Nanobody recognition of ribosomal protein uL16

The target was large ribosomal subunit protein uL16 from Karelsulcia muelleri.

Target sequence: MLQPKKTKYDKRHKGRIKGNATRGTKLCFGKYGLKSLDPGWITDRQIESARVAATRYMKRQGQLWLNIFPDKPVTKKPQEVRMGKGKGVRDHWVSVVKPGRVLIEVDGVDLLMGKEALRLASQKLPVRTKFIIKNA

Starting nanobody, numbered sequentially along the chain: QVQLQESGGGLVQAGGSLRLSCAASGNTSGIDVMGWYRQAPGKEREFVAGIYDDVTDYADSVKGRFTISRDNAKNTVYLQMNSLKPEDTAVYYCAALLLNRPGPYWGQGTQVTVSS

In silico complex, binder last:
């Protein structure tokens, strides 16, 4: 059964994140990084949880950079339009990521500490990830 | 469970060479990163070298003198130490990270002593 190549539907559906990342696919700041393998929405709370997990493990050694910013607002379910004036209230923010996007970078720590810190961070994120090393 | 066993330590004169080996045994199928740390008397354990896939990393103090390598068929990592200095004297520990498991796992250590 053939599927339409184009639809009239709104392309804001989460399951329609297409393609691989073309920007932010290489390490810019740190020696080690965490790259997404899946498309997805990563909430502001998930980003903060990942940051805390990695920072806590590194015990204030080294530095960490977040390469994604939750710039997309997500609203709660709107109330019925006829009953109320407003559309949905903004509930939280997300970053939309594509496969290949670098999410987090770290430096100032050794290879094993960096990898374990990023593994702990990855456990807080809703996408599969890959550990990467600068110039590898 | 993974067990790491270091070997190849010993006494050597300054300028000499040693090759350390670390053999992994037990459930080794998930070993992801391997590396070497060292601890001199009265000092904290410090990173020496690590290897992940084909990528290597070294502490600044050993770059150009030490080479880490890995034989995946034997689940063994090596540290070739050249141009040894008295300040390289330490217990050398092998470390490993396993895929999707908390780490690191540590070996028991092997003594390296570099005399002047």
């Amino acid at each position: 059964m053939l599927q339409p190549k184009k639809t009239k539907y709104d392309k804001r559906h989460k399951g329609r994140i297409k393609g691989n990342a073309t920007r932010g696919t290489k390490l810019c700041f740190g020696k080690y990084g965490l790259k997404s393998l899946d498309p997805g929405w990563i909430t502001d709370r998930q980003i903060e949880s990942a940051r805390v997990a990695a920072t806590r493990y590194m015990k204030r050694q080294g530095q960490l950079w977040l390469n994604i910013f939750p710039d997309k607002p997500v609203t709660k379910k709107p109330q019925e339009v006829r009953m109320g004036k407003g559309k949905g209230v903004r509930d939280h923010w997300v970053s939309v990521v594509k496969p290949g996007r670098v999410l987090i970078e770290v430096d100032g720590v050794d290879l094993l500490m960096g990898k374990e810190a990023l593994r702990l961070a990855s456990q807080k994120l809703p996408v599969r990830t890959k550990f990467i090393i600068k110039n590898a | 469970q993974v067990q790491l066993q270091e070997s190849g330590g010993g006494l050597v004169q300054a300028g000499g060479s040693l090759r350390l080996s670390c053999a992994a045994s037990g459930n080794t199928s998930g070993i992801d990163v391997m590396g070497w740390y060292r601890q001199a008397p009265g000092k904290e354990r410090e990173f020496v070298a690590g290897i992940y896939d084909d990528v290597t990393d070294y502490a600044d103090s050993v770059k150009g003198r030490f080479t880490i390598s890995r034989d995946n068929a034997k689940n063994t990592v090596y540290l070739q130490m050249n141009s040894l200095k008295p300040e390289d004297t330490a217990v050398y520990y092998c470390a490993a990270l396993l895929l999707n498991r908390p780490g690191p796992y540590w070996g028991q250590g092997t003594q390296v002593t570099v005399s002047s």

All structures and outcomes described here were computed, and none was tested in the laboratory.

1. The first candidate carried p.Ile51Val/p.Gly103Ala. In the binder, Ile51 of CDR2 only grazed target Leu111, while the backbone of Gly103 in CDR3 formed a hydrogen bond with target Glu116. The calculation showed no real preference, and the starting design remained the parent sequence. Val51 still grazed Leu111, but Ala103 had no lasting contact. Binder Asn100 and Pro102 gained hydrogen bonds to target Arg119 and Tyr57, respectively, while binder Tyr52 left target Ile133 and binder Leu97 left target Lys115. These gains and losses may have offset each other.

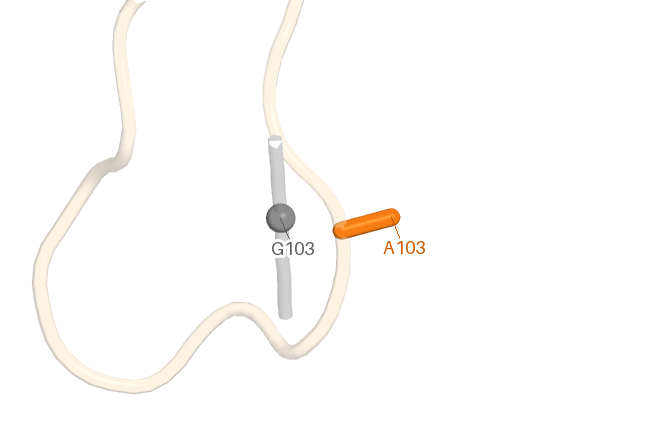
The p.Gly103Ala site, with the old binder laid onto the new pose and no target residue near enough to draw; close-ups show old side chains in gray, new ones in orange and target residues in blue. The close-ups each come from a single predicted structure, whose polar contacts are dashed; some don't hold up in repeat predictions, and the text doesn't count them.

2. The swap p.Asp54Leu replaced an acidic CDR2 residue that had no persistent contact with the target. It was favored by the calculation, and this candidate became the parent sequence. Leu54 made no persistent contact either, so the interface did not explain the gain. One possibility was that removing a charge from a loop that also held Asp53 and Asp57 eased repulsion within the binder.

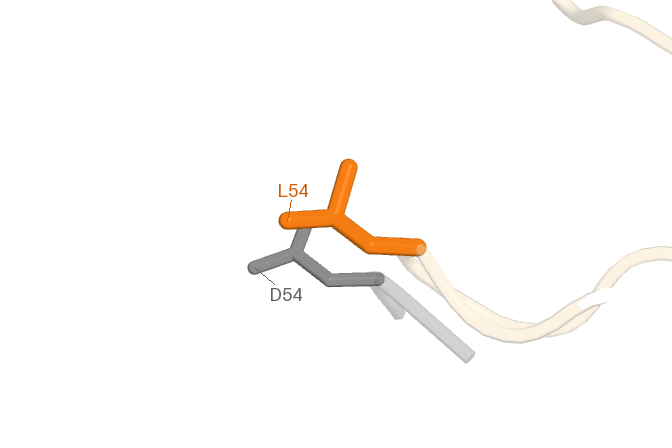
The p.Asp54Leu site, with no target residue close enough to be shown.

3. Next, p.Val55Leu lengthened a CDR2 side chain that rested against target Ile133, in a strand, and Ala136, at the end of the chain. The candidate was inferior by the score and was set aside. Leu55 kept Ile133 but lost Ala136. Binder Tyr52 parted from target Leu111 and Ile133, and binder Leu97 from target Glu116, although binder Phe47 and Asp57 gained packing against target Leu111 and Lys31, respectively. The longer side chain probably shifted the fit of its neighbors, a cost that even a swap between similar hydrophobic residues can carry.

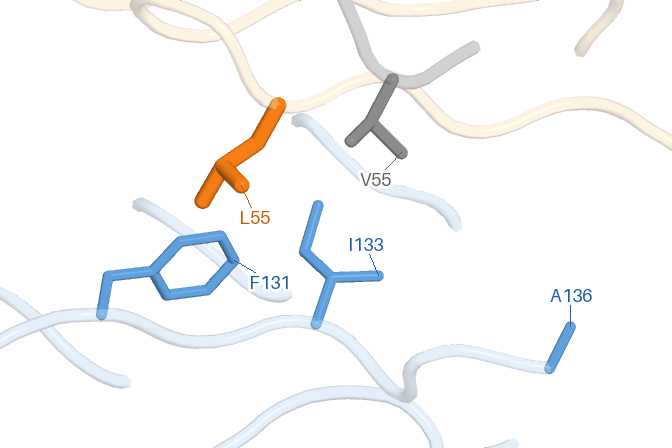
The p.Val55Leu swap beside target Phe131, Ile133 and Ala136.

4. With p.Gly103Gln, a long polar side chain was added to the CDR3 residue whose backbone bonded to target Glu116. The calculation disfavored it, leaving the parent sequence in place. Gln103 held no stable contact, and binder Asp32 now lay near the like charge of Glu116. Binder Phe47 and Asp57 gained the same packing as in candidate 3, but Tyr52 lost target Leu111 and Ile133, and Leu97 lost target Lys115. Because the alanine candidate had given up the same hydrogen bond without a net penalty, the likelier cause was a wider rearrangement around the larger side chain.

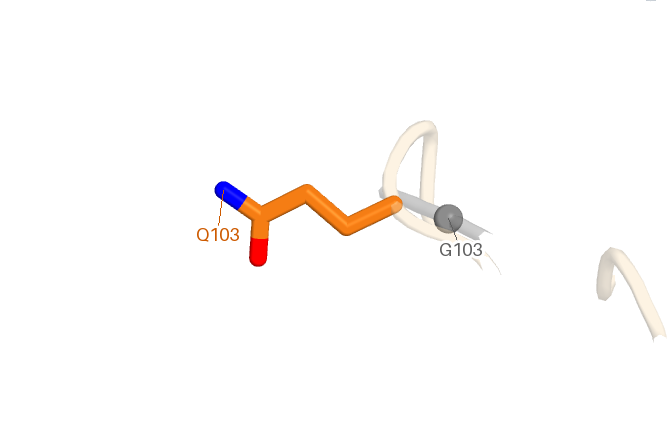
The p.Gly103Gln site, with the old binder laid onto the new pose and no target residue within drawing range.

5. At the base of CDR3, p.Ala95Gly removed a methyl group from a residue in marginal contact with target Leu112. This swap was expected to hurt and was not kept. Gly95 had the same marginal contact, so the contacts gave no explanation. Glycine may have loosened the base of the loop or left a small void.

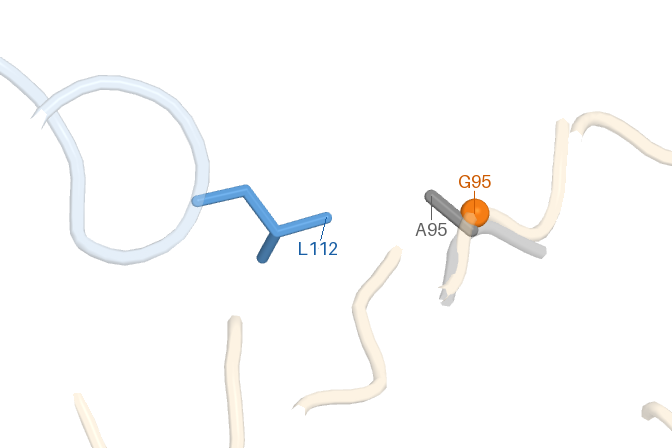
The p.Ala95Gly swap near target Leu112.

6. The candidate p.Asp53Gln/p.Asp57Val removed acidic side chains from CDR2. Binder Asp53 had no regular partner, whereas Asp57 formed a salt bridge with target Lys31 and a hydrogen bond with target Tyr32. The pair was superior by the score, and both swaps entered the parent sequence. Gln53 remained out of steady contact. Val57 gave up the polar interactions and lay against target Leu111, as did framework residue Phe47. Covering this leucine may have been worth more than an exposed salt bridge, whose partners must shed water to meet. Neither swap was tested alone, however, so the credit could not be divided.

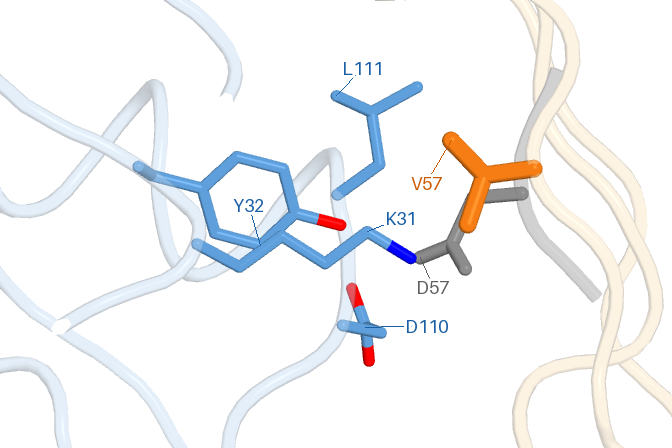
The p.Asp57Val swap among target Lys31, Tyr32, Asp110 and Leu111.

7. The swap p.Tyr52Asp exchanged a CDR2 aromatic ring for a short acid. The binder's tyrosine had lain across Lys115 of the target helix and the strand residues Phe131 and Ile133. The candidate was disfavored by the calculation and was dropped. Asp52 stayed against Lys115 and formed a salt bridge with it, but reached neither Phe131 nor Ile133. The new charge pair apparently could not repay the loss of nonpolar coverage.

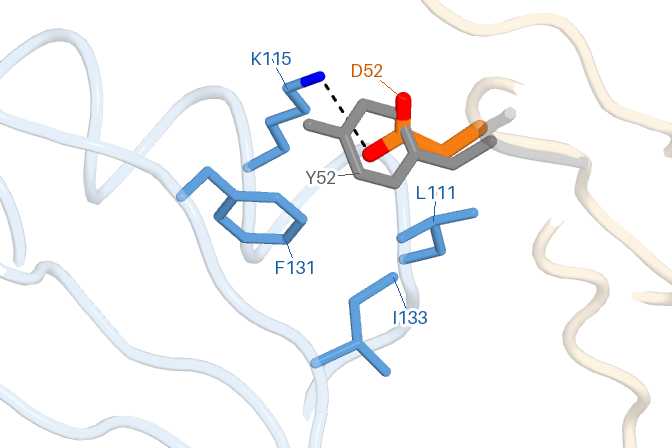
The p.Tyr52Asp swap with target Leu111, Lys115, Phe131 and Ile133.

8. In CDR3, p.Arg101Lys preserved the positive charge of a residue that only brushed target Glu116 and Arg119. The result was essentially level by the score, and the parent sequence stood. Lys101 formed a backbone hydrogen bond with Arg119. The position seemed too peripheral for the choice between basic side chains to matter.

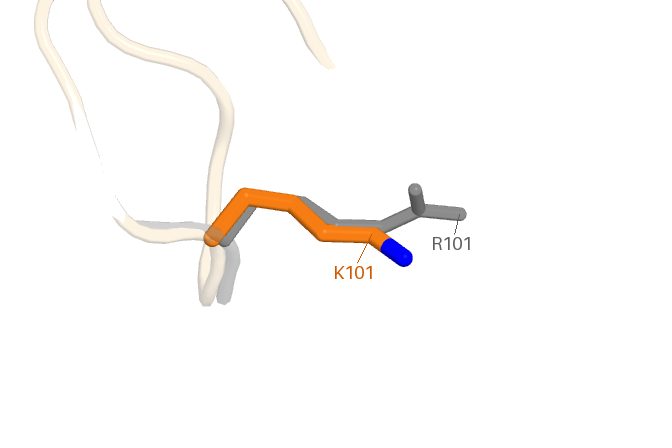
The p.Arg101Lys site, with no target residue near enough to appear.

9. The swaps p.Val57Phe/p.Leu97Gln altered both CDR2 and CDR3. Binder Val57 had contacted target Leu111, and Leu97 had nestled against Leu112, Lys115 and Glu116 on the target helix. The combination was expected to hurt greatly and was discarded. No reliable binding arrangement emerged, so new contacts could not be assigned. Phenylalanine may have been too bulky, glutamine may have been too polar for the surface around Leu112, or both.

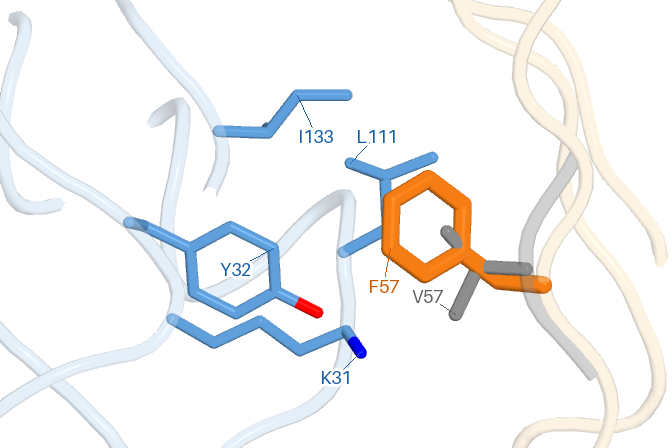
The p.Val57Phe swap with target Lys31, Tyr32, Leu111 and Ile133.

10. The swap p.Pro102Asn replaced a rigid CDR3 residue that skimmed target Glu116 and Arg119. It was expected neither to help nor to hurt appreciably, and was not adopted. Asn102 formed a hydrogen bond with Arg119, and the backbone of binder Gly103 gained one with target Tyr57. Such bonds at the rim compete with water, and any benefit may also have been offset by a more flexible loop.

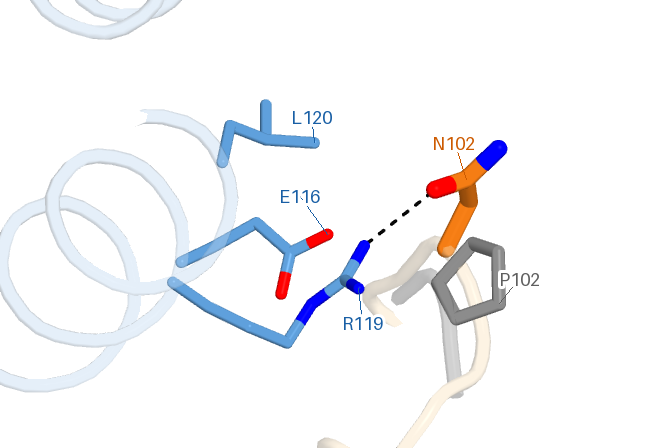
The p.Pro102Asn swap near target Glu116, Arg119 and Leu120.

11. In p.Val57Tyr/p.Pro102Leu, the binder valine that touched target Leu111 was changed together with the proline at the fringe of target Glu116 and Arg119. The calculation strongly disfavored the candidate, and the parent sequence was retained. The complex was too uncertain for its contacts to be read. An aromatic residue at binder position 57 was common to this candidate and candidate 9, which suggested limited room there. Each carried a second swap, though, and tolerance of asparagine at position 102 did not establish tolerance of leucine.

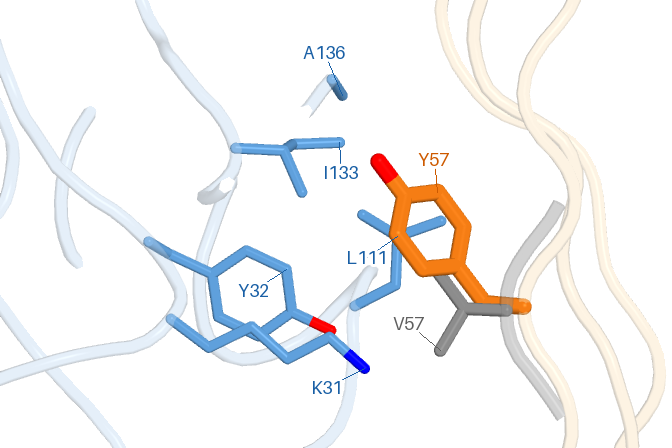
The p.Val57Tyr swap, with the variant laid onto the earlier design's pose, beside target Lys31, Tyr32, Leu111, Ile133 and Ala136.

12. At the end of CDR1, p.Gly35Ala added a methyl group to a residue just within reach of target Leu112. This candidate proved inferior by the score and was not carried forward. Ala35 still touched Leu112 only lightly, and binder Pro104 came to rest against that leucine as well. The contacts did not account for the decline, although the methyl group may have crowded its surroundings.

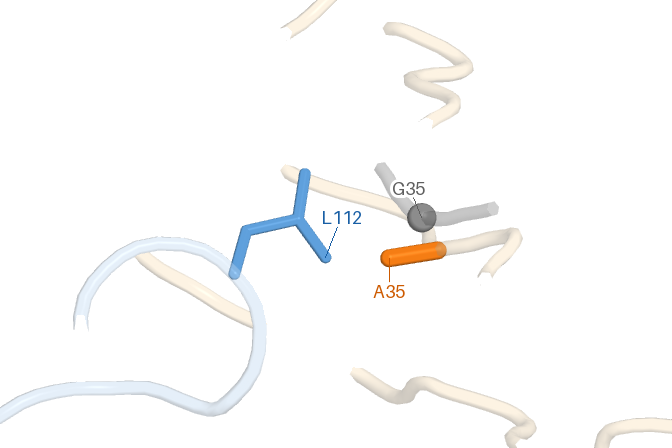
The p.Gly35Ala swap next to target Leu112.

13. The candidate p.Tyr52Asn/p.Gly103Arg changed the binder ring that covered target Lys115, Phe131 and Ile133, along with the glycine bonded to target Glu116. It was far inferior by the score and was rejected. The model could not place the binder with confidence. The result was consistent with the earlier penalties for a short polar residue at position 52 and a long side chain at position 103, but their shares could not be separated.

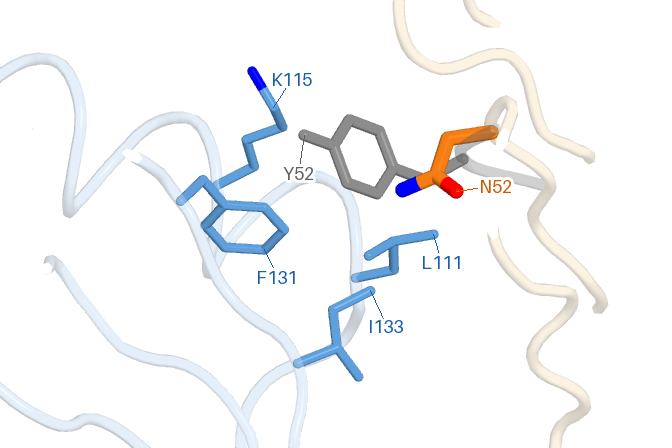
The p.Tyr52Asn swap, with the variant laid onto the earlier design's pose, beside target Leu111, Lys115, Phe131 and Ile133.

14. The swap p.Leu54Asp restored the original CDR2 residue at a position with no sustained target contact. The calculation was about indifferent, so Leu54 stayed in the parent sequence. Asp54 again found no steady partner. The advantage seen in candidate 2 thus did not recur in this background. It may have depended on the nearby binder aspartates, since replaced, or partly reflected variation between predictions.

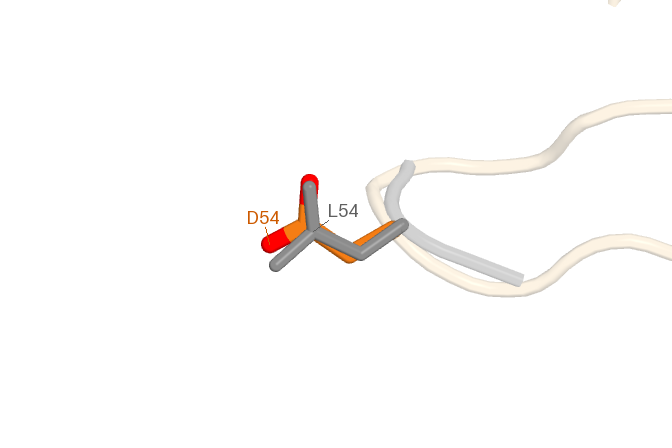
The p.Leu54Asp site, with no target residue close enough to draw.

15. With p.Ile51Pro, proline replaced the residue at the start of CDR2 that lightly touched target Leu111. The swap was heavily disfavored by the calculation and was not kept. No dependable model of the complex resulted. Loss of so slight a contact was an unlikely cause, and valine had been tolerated here in candidate 1. Proline, which lacks a backbone amide hydrogen and restricts the chain, more probably distorted the strand supporting CDR2.

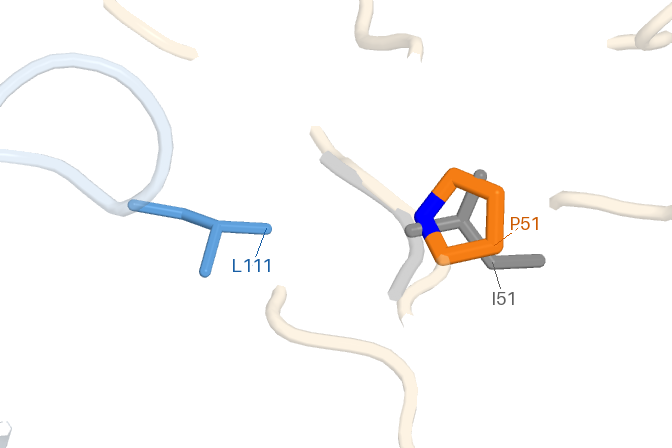
The p.Ile51Pro swap near target Leu111.

The best design overall was candidate 6, which carried p.Asp53Gln/p.Asp54Leu/p.Asp57Val relative to the start. It was far superior to the starting nanobody by the score, and its interface was predicted with confidence.

Final sequence: QVQLQESGGGLVQAGGSLRLSCAASGNTSGIDVMGWYRQAPGKEREFVAGIYQLVTVYADSVKGRFTISRDNAKNTVYLQMNSLKPEDTAVYYCAALLLNRPGPYWGQGTQVTVSS

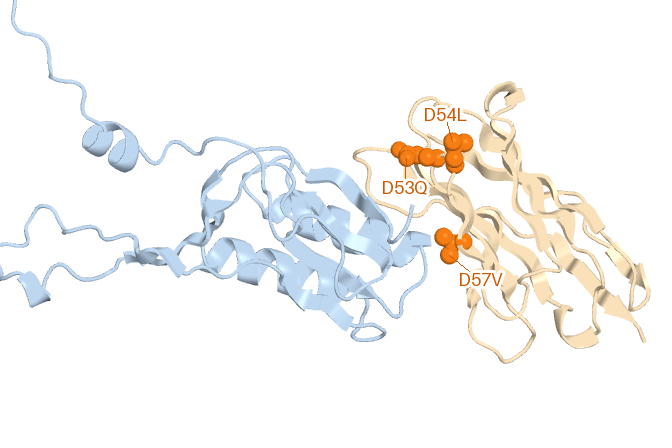
The whole final complex, with the target in pale blue, the binder in pale orange and the side chains that differ from the start as orange spheres.

The predictions favored a binder that covered the target's helical Leu111 and Leu112 and the adjoining Phe131 and Ile133 with well-fitted nonpolar groups. In the binder, this meant an aromatic ring at position 52, compact hydrophobic residues such as valine at 55 and 57, and leucine at 97, although the evidence for 57 and 97 came from paired swaps. Binder Val33 and Phe47 extended the nonpolar surface, Tyr37 bonded to target Asp110, and Asp32 paired with target Lys115. These residues were never varied, so their importance was inferred from contacts alone. Glycine at 103 preserved a backbone hydrogen bond to target Glu116, and Gly35 and Ala95 were preferred to the alternatives tried.

The calculations argued against trading the ring at 52 for a salt bridge, enlarging position 55, placing a long side chain at 103 or putting proline at 51. Less conclusively, they also argued against aromatic residues at 57 and a polar residue at 97. Extra hydrogen bonds to target Arg119 at the rim brought no clear predicted benefit.